The target is a DUF3791 domain-containing protein from an unclassified Enterocloster.

Target sequence: MKRVNRFDSQSDFAAKKYAWIIERFSKKKNLSFDEALKFFYCSALYPLLCEGVSDLHCMSDEYLTEELIFEYEET

Starting antibody Fv, with heavy (HC) and light (LC) chains each numbered sequentially: VH: EVQLQESGPGLVKPSQSLSLTCTVTGYSISRRHLWNWLRQLPGNKLEWMGYIPSDDSTYYNPSLKRRISITRDTSKNQFFLQLNSVTTEDTATYYCARLVIYYALGMDYWGQGTSVTVSS VL: DIQMTQTTSSLSASLGDRVTISCRASQDISNVVNWYQQKPDGTVKLLIYYASNLQSGVPSRFSGSGSGTDYSLTISNLDQDDIATYFCQQAYSSATTFGGGTKLEIK

In silico complex, binder last:
Amino acid sequence: MKRVNRFDSQSDFAAKKYAWIIERFSKKKNLSFDEALKFFYCSALYPLLCEGVSDLHCMSDEYLTEELIFEYEET
Amino acid sequence: EVQLQESGPGLVKPSQSLSLTCTVTGYSISRRHLWNWLRQLPGNKLEWMGYIPSDDSTYYNPSLKRRISITRDTSKNQFFLQLNSVTTEDTATYYCARLVIYYALGMDYWGQGTSVTVSS
Amino acid sequence: DIQMTQTTSSLSASLGDRVTISCRASQDISNVVNWYQQKPDGTVKLLIYYASNLQSGVPSRFSGSGSGTDYSLTISNLDQDDIATYFCQQAYSSATTFGGGTKLEIK
């Protein structure tokens, strides 16, 4: 997989990507959308993803959702 | 407890291929994380070589890209390094390591390292 | 490529001392720096991640600090077990790189 450009959280694509991750996380962990949203934006994953560290913003929604679940289960 | 261990031949002739195995216990390599090969060249020079993630989307150090292949066998919980066309400059201690995104892409478990000499 | 520079290759100190090991990045890496201890037998442990977070099981006398391009590892109350070489790692780029290491010796 080729890693590509930095990804701004305010772009339309960023907003859709984050919303899909939050929704999948909410369903998999049986959380309200508001609970899942708060956890995502306060997570260690979010600043790395937002800044495009190690091209993380290019990873699939499924992969990033599982990474968020890993963080949730470890904290 | 997660453990990684490198294995393979300690001596390889120039122009041949170097093949190493990392055996992982205590965690499934298909579950999560990035599974890495590194080497330490003379003078303490640590060089990241590449990784294979749990979804097989490999990524390699550009300096090695034409010579390196990383693969895995999830049924044995092992991943492999192949470095082609070796020279004496590939003499190093080789490590495998687990890279975790939560730890700011830090490597939380390392193998013990295996010494490889490339010599006629 | 992002270069990581540890200008001090060797450092000698006494038991009980406080030492600081420096690492400089060739560009701003937004605190995406990790620190490792490599013992003389070659074993490697993660000490600090994301500039300042202490890895589980690492003594609190280890600490990390810095921002931008300049980062440091501090070891307080030096112990015999701290004889090792210390490496910084940037993971801001996908092609992660390491500093050249700082070997700590007890005199």

All structures and binding changes here were predicted by computer, and none was measured.

## Trial 1

We began with HC L105→F/LC Y92→R. HC L105, in CDR-H3, rested on target S54. LC Y92, in CDR-L3, lay against target E51 and V53 and shared a backbone hydrogen bond with target S54.

The pair was predicted to be tolerated, without gain, so the starting design remained the reference. The phenylalanine added target V53, while the arginine traded packing for hydrogen bonds to the backbone of target E51 and G52. The backbone bond to target S54 survived, plausibly because it needs no particular side chain.

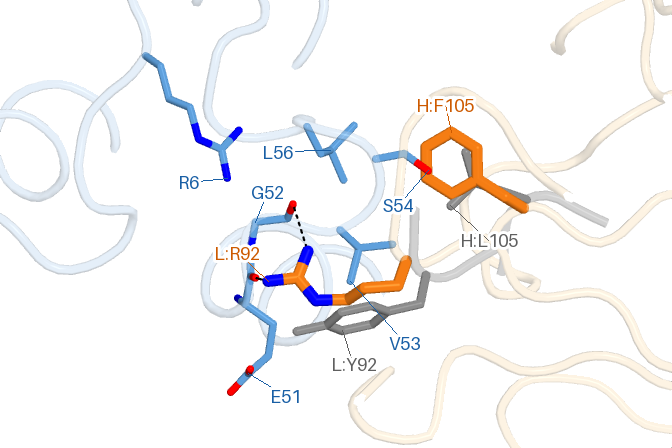
LC Y92→R and HC L105→F near target E51, G52, V53 and S54, with old side chains gray, new ones orange and target residues blue. Dashes in these pictures mark polar contacts in a single prediction; the text follows the consensus of the predictions, so the two can differ.

## Trial 2

Next came HC H33→W/Y51→I. The CDR-H1 histidine packed against target F70, and the CDR-H2 tyrosine grazed target R3.

The modelled interface deteriorated. HC W33 touched target E67 and F70 and hydrogen-bonded to Y63 through its backbone, while HC I51 made no lasting contact. Neighboring HC R32 lost target F70, so the bulky indole may have crowded the loop.

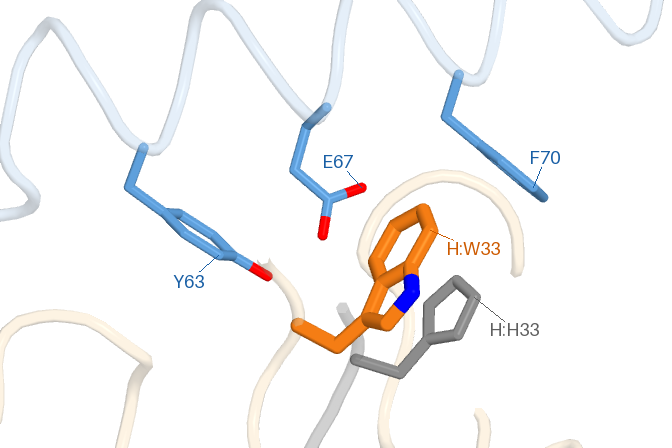
HC H33→W beside target Y63, E67 and F70.

## Trial 3

HC S54→G/I101→N altered a CDR-H2 serine that brushed target Y63 and a CDR-H3 isoleucine seated on target L56 and E67.

Predicted affinity decreased sharply, and the antibody could not be placed reliably. A polar amide probably suits the greasy surface of target L56 poorly, although the flexible glycine could also have mattered.

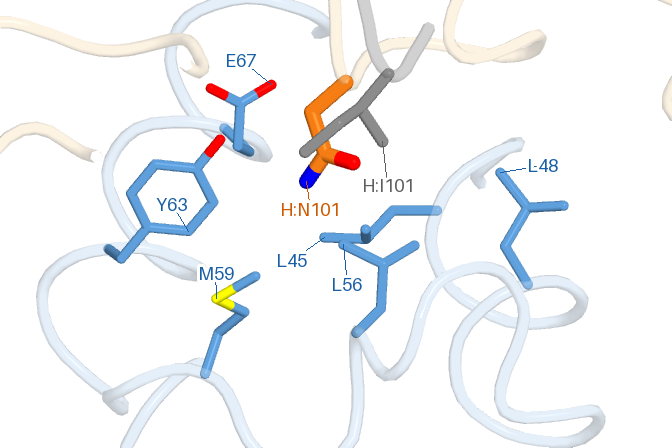
HC I101→N among target L45, L48, L56, M59, Y63 and E67.

## Trial 4

In HC L34→F/Y102→E, the original CDR-H1 leucine just reached target Y63, and the CDR-H3 tyrosine lay across target A44, F70 and E71.

This was predicted to diminish binding. HC F34 remained peripheral, but HC E102 put a negative charge near target E71 and E74. Repulsion and lost packing were the likely causes.

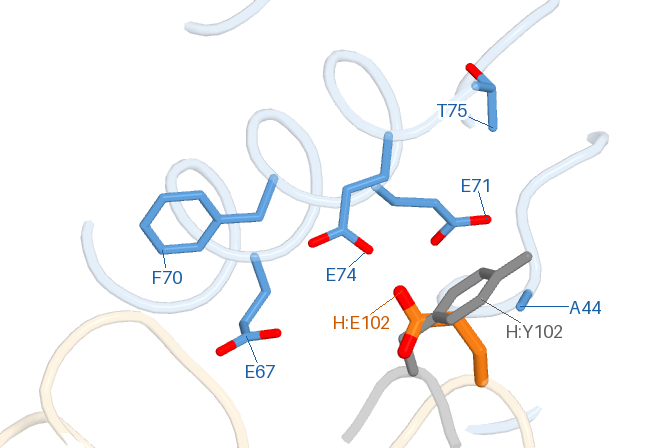
HC Y102→E near target A44, F70, E71 and E74.

## Trial 5

HC H33→Y/L105→T replaced the histidine on target F70 and the leucine on target S54.

The combination was predicted to be damaging. Neither new residue held a contact, the antibody shifted, and HC I101 slipped off target E67. Threonine may have been too short to replace leucine, but the two mutations could not be separated.

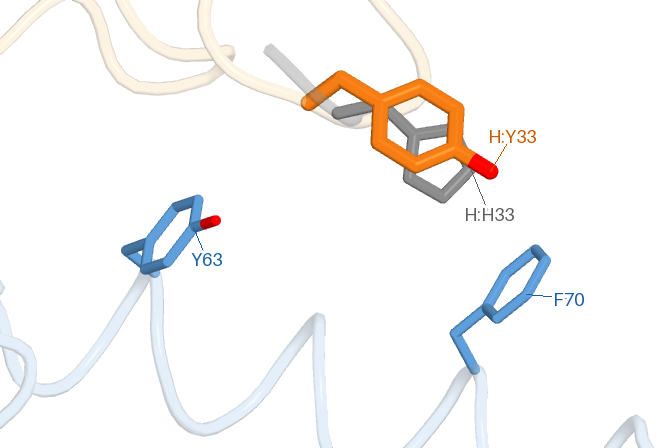
HC H33→Y with target Y63 and F70.

## Trial 6

HC L34→F/I101→R revisited the leucine at the edge of target Y63 and the isoleucine on target L56 and E67.

The modelled interface deteriorated severely. The arginine packed on target L56, Y63 and E67 and hydrogen-bonded to Y63, while the phenylalanine made no stable contact. The binding orientation changed, and HC L105 and LC S94 both left target S54. A long, charged side chain probably fitted badly where a compact hydrophobe had sat.

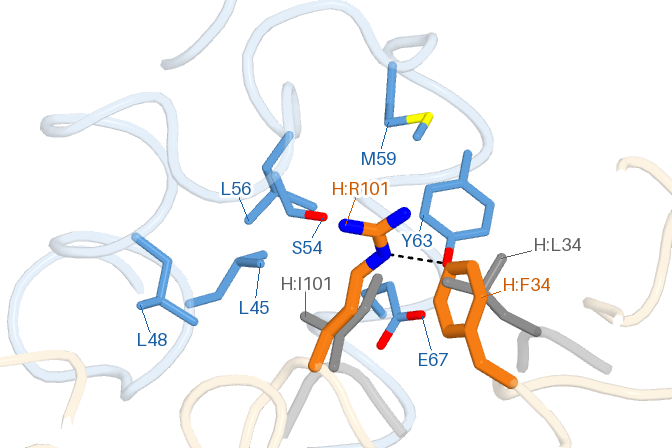
HC I101→R and L34→F near target L45, L56, Y63 and E67.

## Trial 7

Then came HC P53→T/Y102→L. The CDR-H2 proline skimmed target Y63, and the tyrosine covered target A44, F70 and E71.

Predicted affinity increased, and this design became the reference. HC T53 packed on target Y63, and HC L102 added target L45 and E67 to the tyrosine's contacts. HC R32 moved its salt bridge from target E66 to E67 and hydrogen-bonded to Y63. Leucine may nestle between the target's helices better than a flat ring, though either mutation could have supplied the gain.

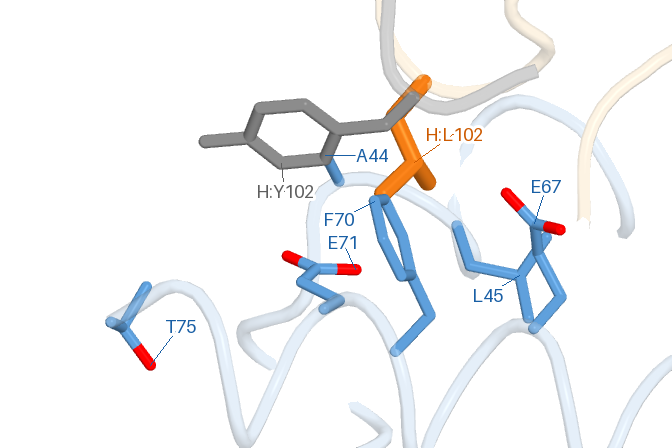
HC Y102→L among target A44, L45, E67, F70 and E71.

## Trial 8

HC H33→L/S57→R changed the histidine against target F70 and a CDR-H2 serine with no regular partner.

Together they were predicted to diminish binding greatly. The leucine left target F70 and only grazed Y63 and E67, while the arginine brushed target M59 and S60. HC R32 lost its hold on target Y63 and its packing on E66. These changes did not reveal which mutation was responsible.

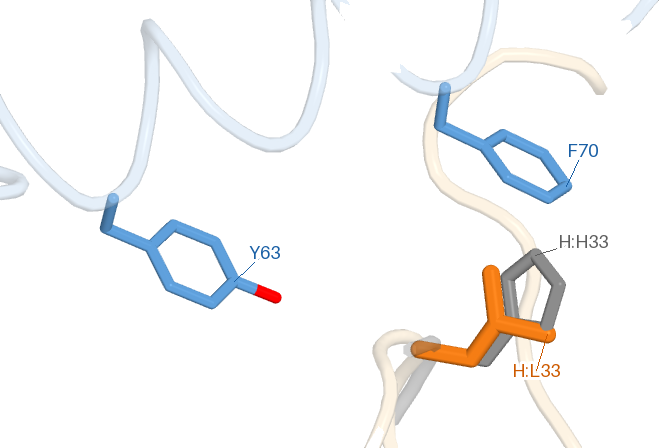
HC H33→L beside target Y63 and F70.

## Trial 9

With HC H33→G/Y59→S, two rings were removed, the first from target F70 and the second, in CDR-H2, from the fringe of target M59.

A large decrease in predicted affinity followed. The glycine offered only a backbone hydrogen bond to target Y63, and the serine had no steady partner. Despite new contacts elsewhere, stripping both side chains may have left the interface underfilled and CDR-H1 too flexible.

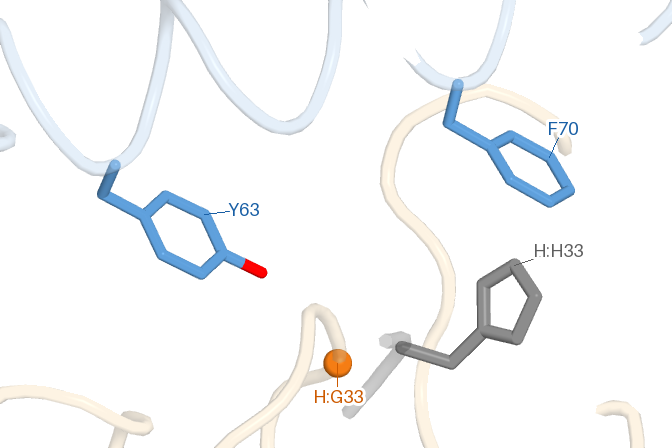
HC H33→G with target Y63 and F70.

## Trial 10

LC D28→S/Y92→I involved a CDR-L1 aspartate without stable target contacts and the tyrosine that packed on target V53 and backbone-bonded to S54.

The modelled interface scarcely changed in quality, and the reference stood. The serine stayed unengaged, and the isoleucine lost the packing but kept the bond. As in trial 1, the backbone seemed to matter more than the ring.

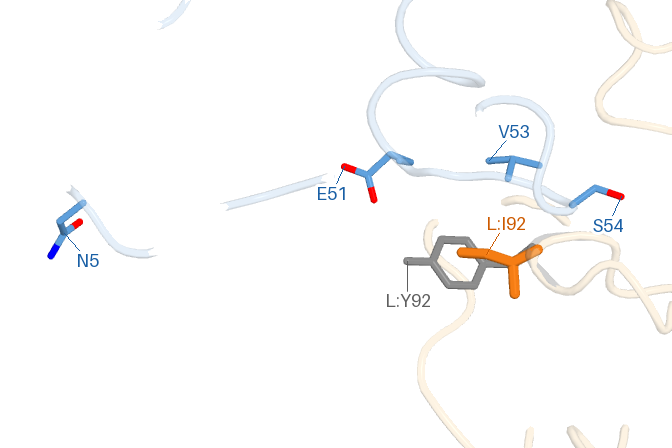
LC Y92→I near target E51, V53 and S54.

## Trial 11

HC T53→A/LC Q55→F shortened the threonine resting on target Y63 and replaced a CDR-L2 glutamine with no persistent target contact.

Predicted affinity decreased. The alanine hardly reached target Y63, and the phenylalanine found no partner. This suggested that HC position 53 needs enough bulk to meet the ring, although an indirect LC effect remained possible.

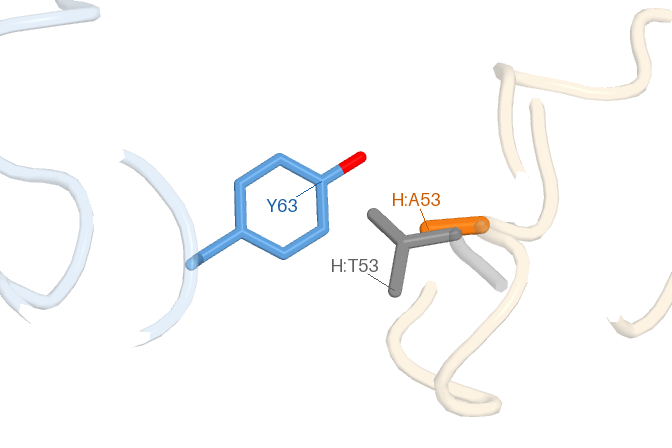
HC T53→A beside target Y63.

## Trial 12

HC T53→W/L102→V enlarged the residue on target Y63 and shrank the one spanning target A44, L45, E67, F70 and E71.

The exchange was predicted to be neutral and was not kept. Tryptophan covered target M59 as well as Y63, while valine retained only target L45, F70 and E71. HC R32 switched its salt bridge from target E67 to E66 and E73. Gains and losses may have cancelled.

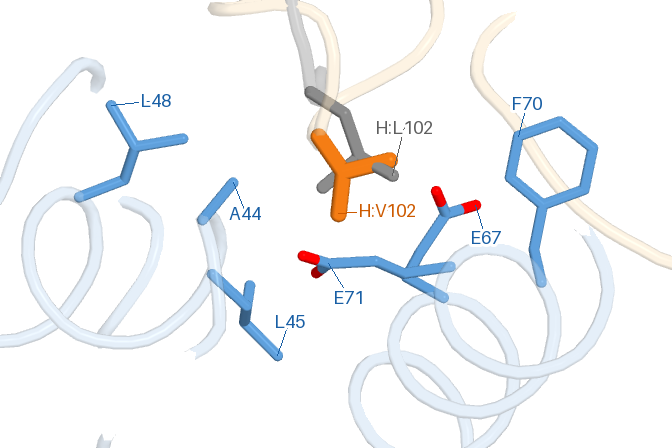
HC L102→V among target A44, L45, E67, F70 and E71.

## Trial 13

HC L102→I/LC S93→D changed that same leucine and a CDR-L3 serine lightly touching target S54.

Predicted affinity held about level, leaving the reference in place. Isoleucine kept all the leucine's partners except target E67, and aspartate merely skimmed target R3 and S54. The site around HC 102 apparently accepted several branched hydrophobes.

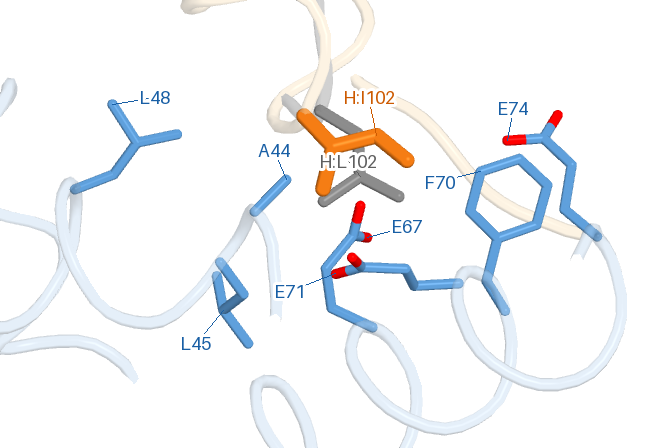
HC L102→I near target A44, L45, F70 and E71.

## Trial 14

In HC H33→F/T53→I, the outgoing residues packed on target F70 and Y63, respectively.

Both together were predicted to be tolerated, but did not displace the reference. The isoleucine stayed on target Y63, suggesting that threonine's hydroxyl was dispensable. The phenylalanine came off target F70, but HC R31 moved onto it, perhaps compensating.

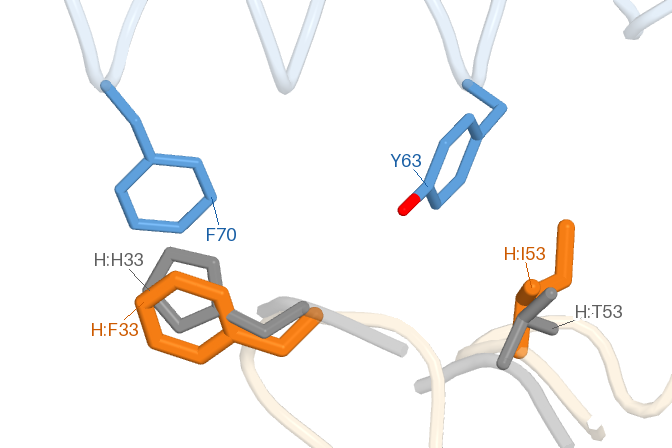
HC H33→F and T53→I beside target Y63 and F70.

## Trial 15

HC I101→N/LC Y92→F replaced the isoleucine on target L56 and E67 and took the hydroxyl off the tyrosine by target V53 and S54.

The pair was predicted to be highly damaging, and no dependable complex emerged. Because LC position 92 had accepted more drastic changes, the asparagine was the likelier cause.

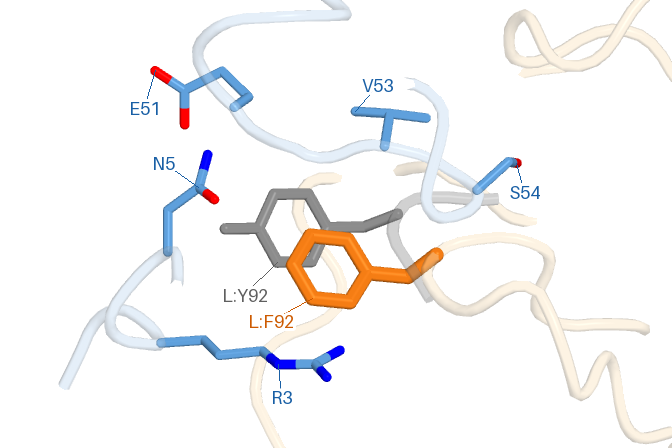
LC Y92→F near target E51, V53 and S54.

## Trial 16

HC I101→N/LC D28→W paired the same change against target L56 and E67 with one at the unengaged CDR-L1 aspartate.

Predicted affinity fell steeply, again with no trustworthy binding geometry. Asparagine had now given this result alongside three different mutations, strongly suggesting that HC I101 was a hydrophobic anchor.

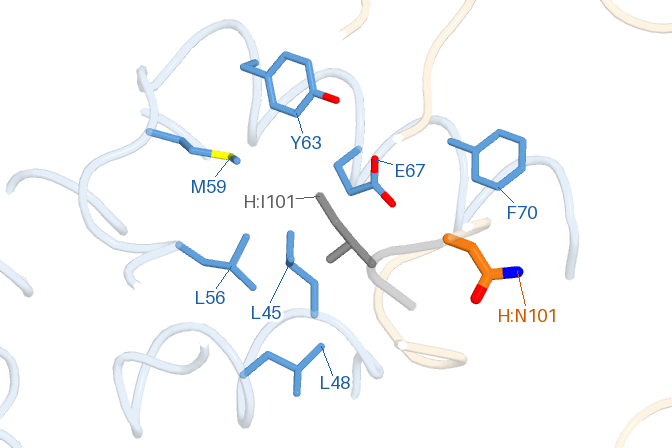
HC I101→N, laid onto the earlier design's pose, among target L45, L56, Y63 and E67.

## Trial 17

Next was HC R32→W/T53→V. The CDR-H1 arginine lay along target Y63, E66, E67 and F70, hydrogen-bonding to Y63 and forming a salt bridge with E67. The threonine also touched target Y63.

The modelled interface deteriorated markedly. Valine preserved the threonine's contact, but tryptophan only packed on target E66 and F70. Since HC position 53 had tolerated other hydrophobes, losing the positive charge beside this acidic helix was the probable cause.

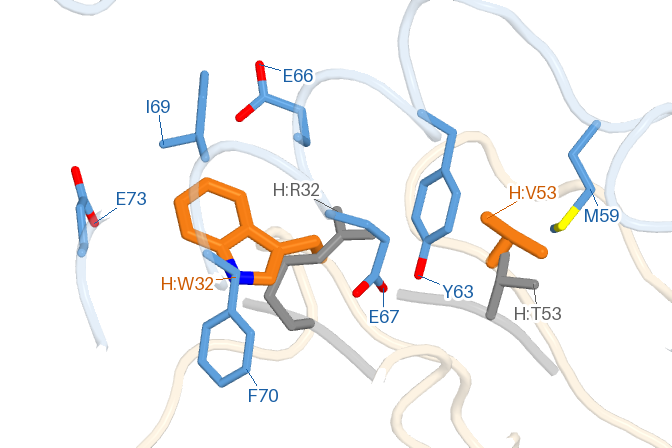
HC R32→W and T53→V near target Y63, E66, E67 and F70.

## Trial 18

HC H33→L/L34→S changed adjacent CDR-H1 residues, the histidine on target F70 and the leucine grazing target Y63.

This was predicted to boost binding, and the design became the reference. HC L33 packed on target F70, unlike in trial 8, and HC S34 settled against target Y63. HC Y27 also reached target F70, while HC R32 left target Y63, gained I69 and moved its salt bridge to E66. The small serine may have let the loop sit closer, but it was never tested alone.

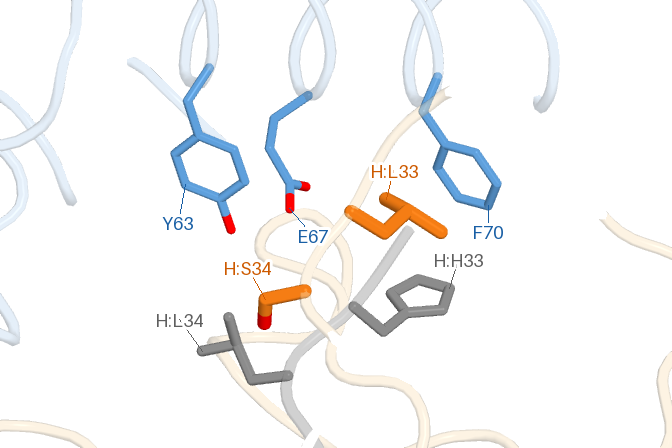
HC H33→L and L34→S beside target Y63, E67 and F70.

## What the predictions favored

The best design came from trial 18. It carried HC H33→L/L34→S/P53→T/Y102→L, and its confidently modelled interface was far better than the starting one.

Final sequence: VH: EVQLQESGPGLVKPSQSLSLTCTVTGYSISRRLSWNWLRQLPGNKLEWMGYITSDDSTYYNPSLKRRISITRDTSKNQFFLQLNSVTTEDTATYYCARLVILYALGMDYWGQGTSVTVSS VL: DIQMTQTTSSLSASLGDRVTISCRASQDISNVVNWYQQKPDGTVKLLIYYASNLQSGVPSRFSGSGSGTDYSLTISNLDQDDIATYFCQQAYSSATTFGGGTKLEIK

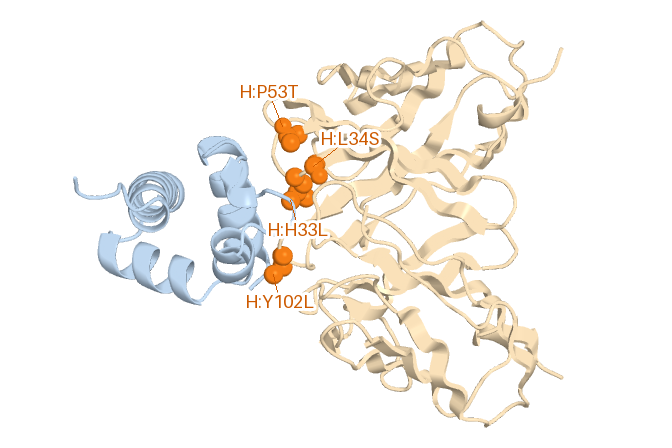
The whole final complex, with the target pale blue, the binder pale orange and side chains that differ from the start as orange spheres.

The predictions favored hydrophobic CDR-H3 side chains against the target's helices. That meant isoleucine at HC 101, against target L45, L56, Y63 and E67, and a branched aliphatic residue at HC 102, by target F70 and E71. They also favored arginine at HC 32, which could pair with several of the target's glutamates.

Target Y63 was best met by something larger than alanine at HC 53. Leucine at HC 33, on target F70, was favored alongside serine at HC 34, but not in its other pairing. Along the target's V53–S54 loop, LC 92 supplied a backbone hydrogen bond and accepted varied side chains, while HC 105 seemed to suit leucine or phenylalanine.

With the caution that every mutation was tested in a pair, the predictions argued against polar or charged residues at HC 101, negative charge at HC 102, losing the arginine at HC 32, and glycine, tyrosine or tryptophan at HC 33.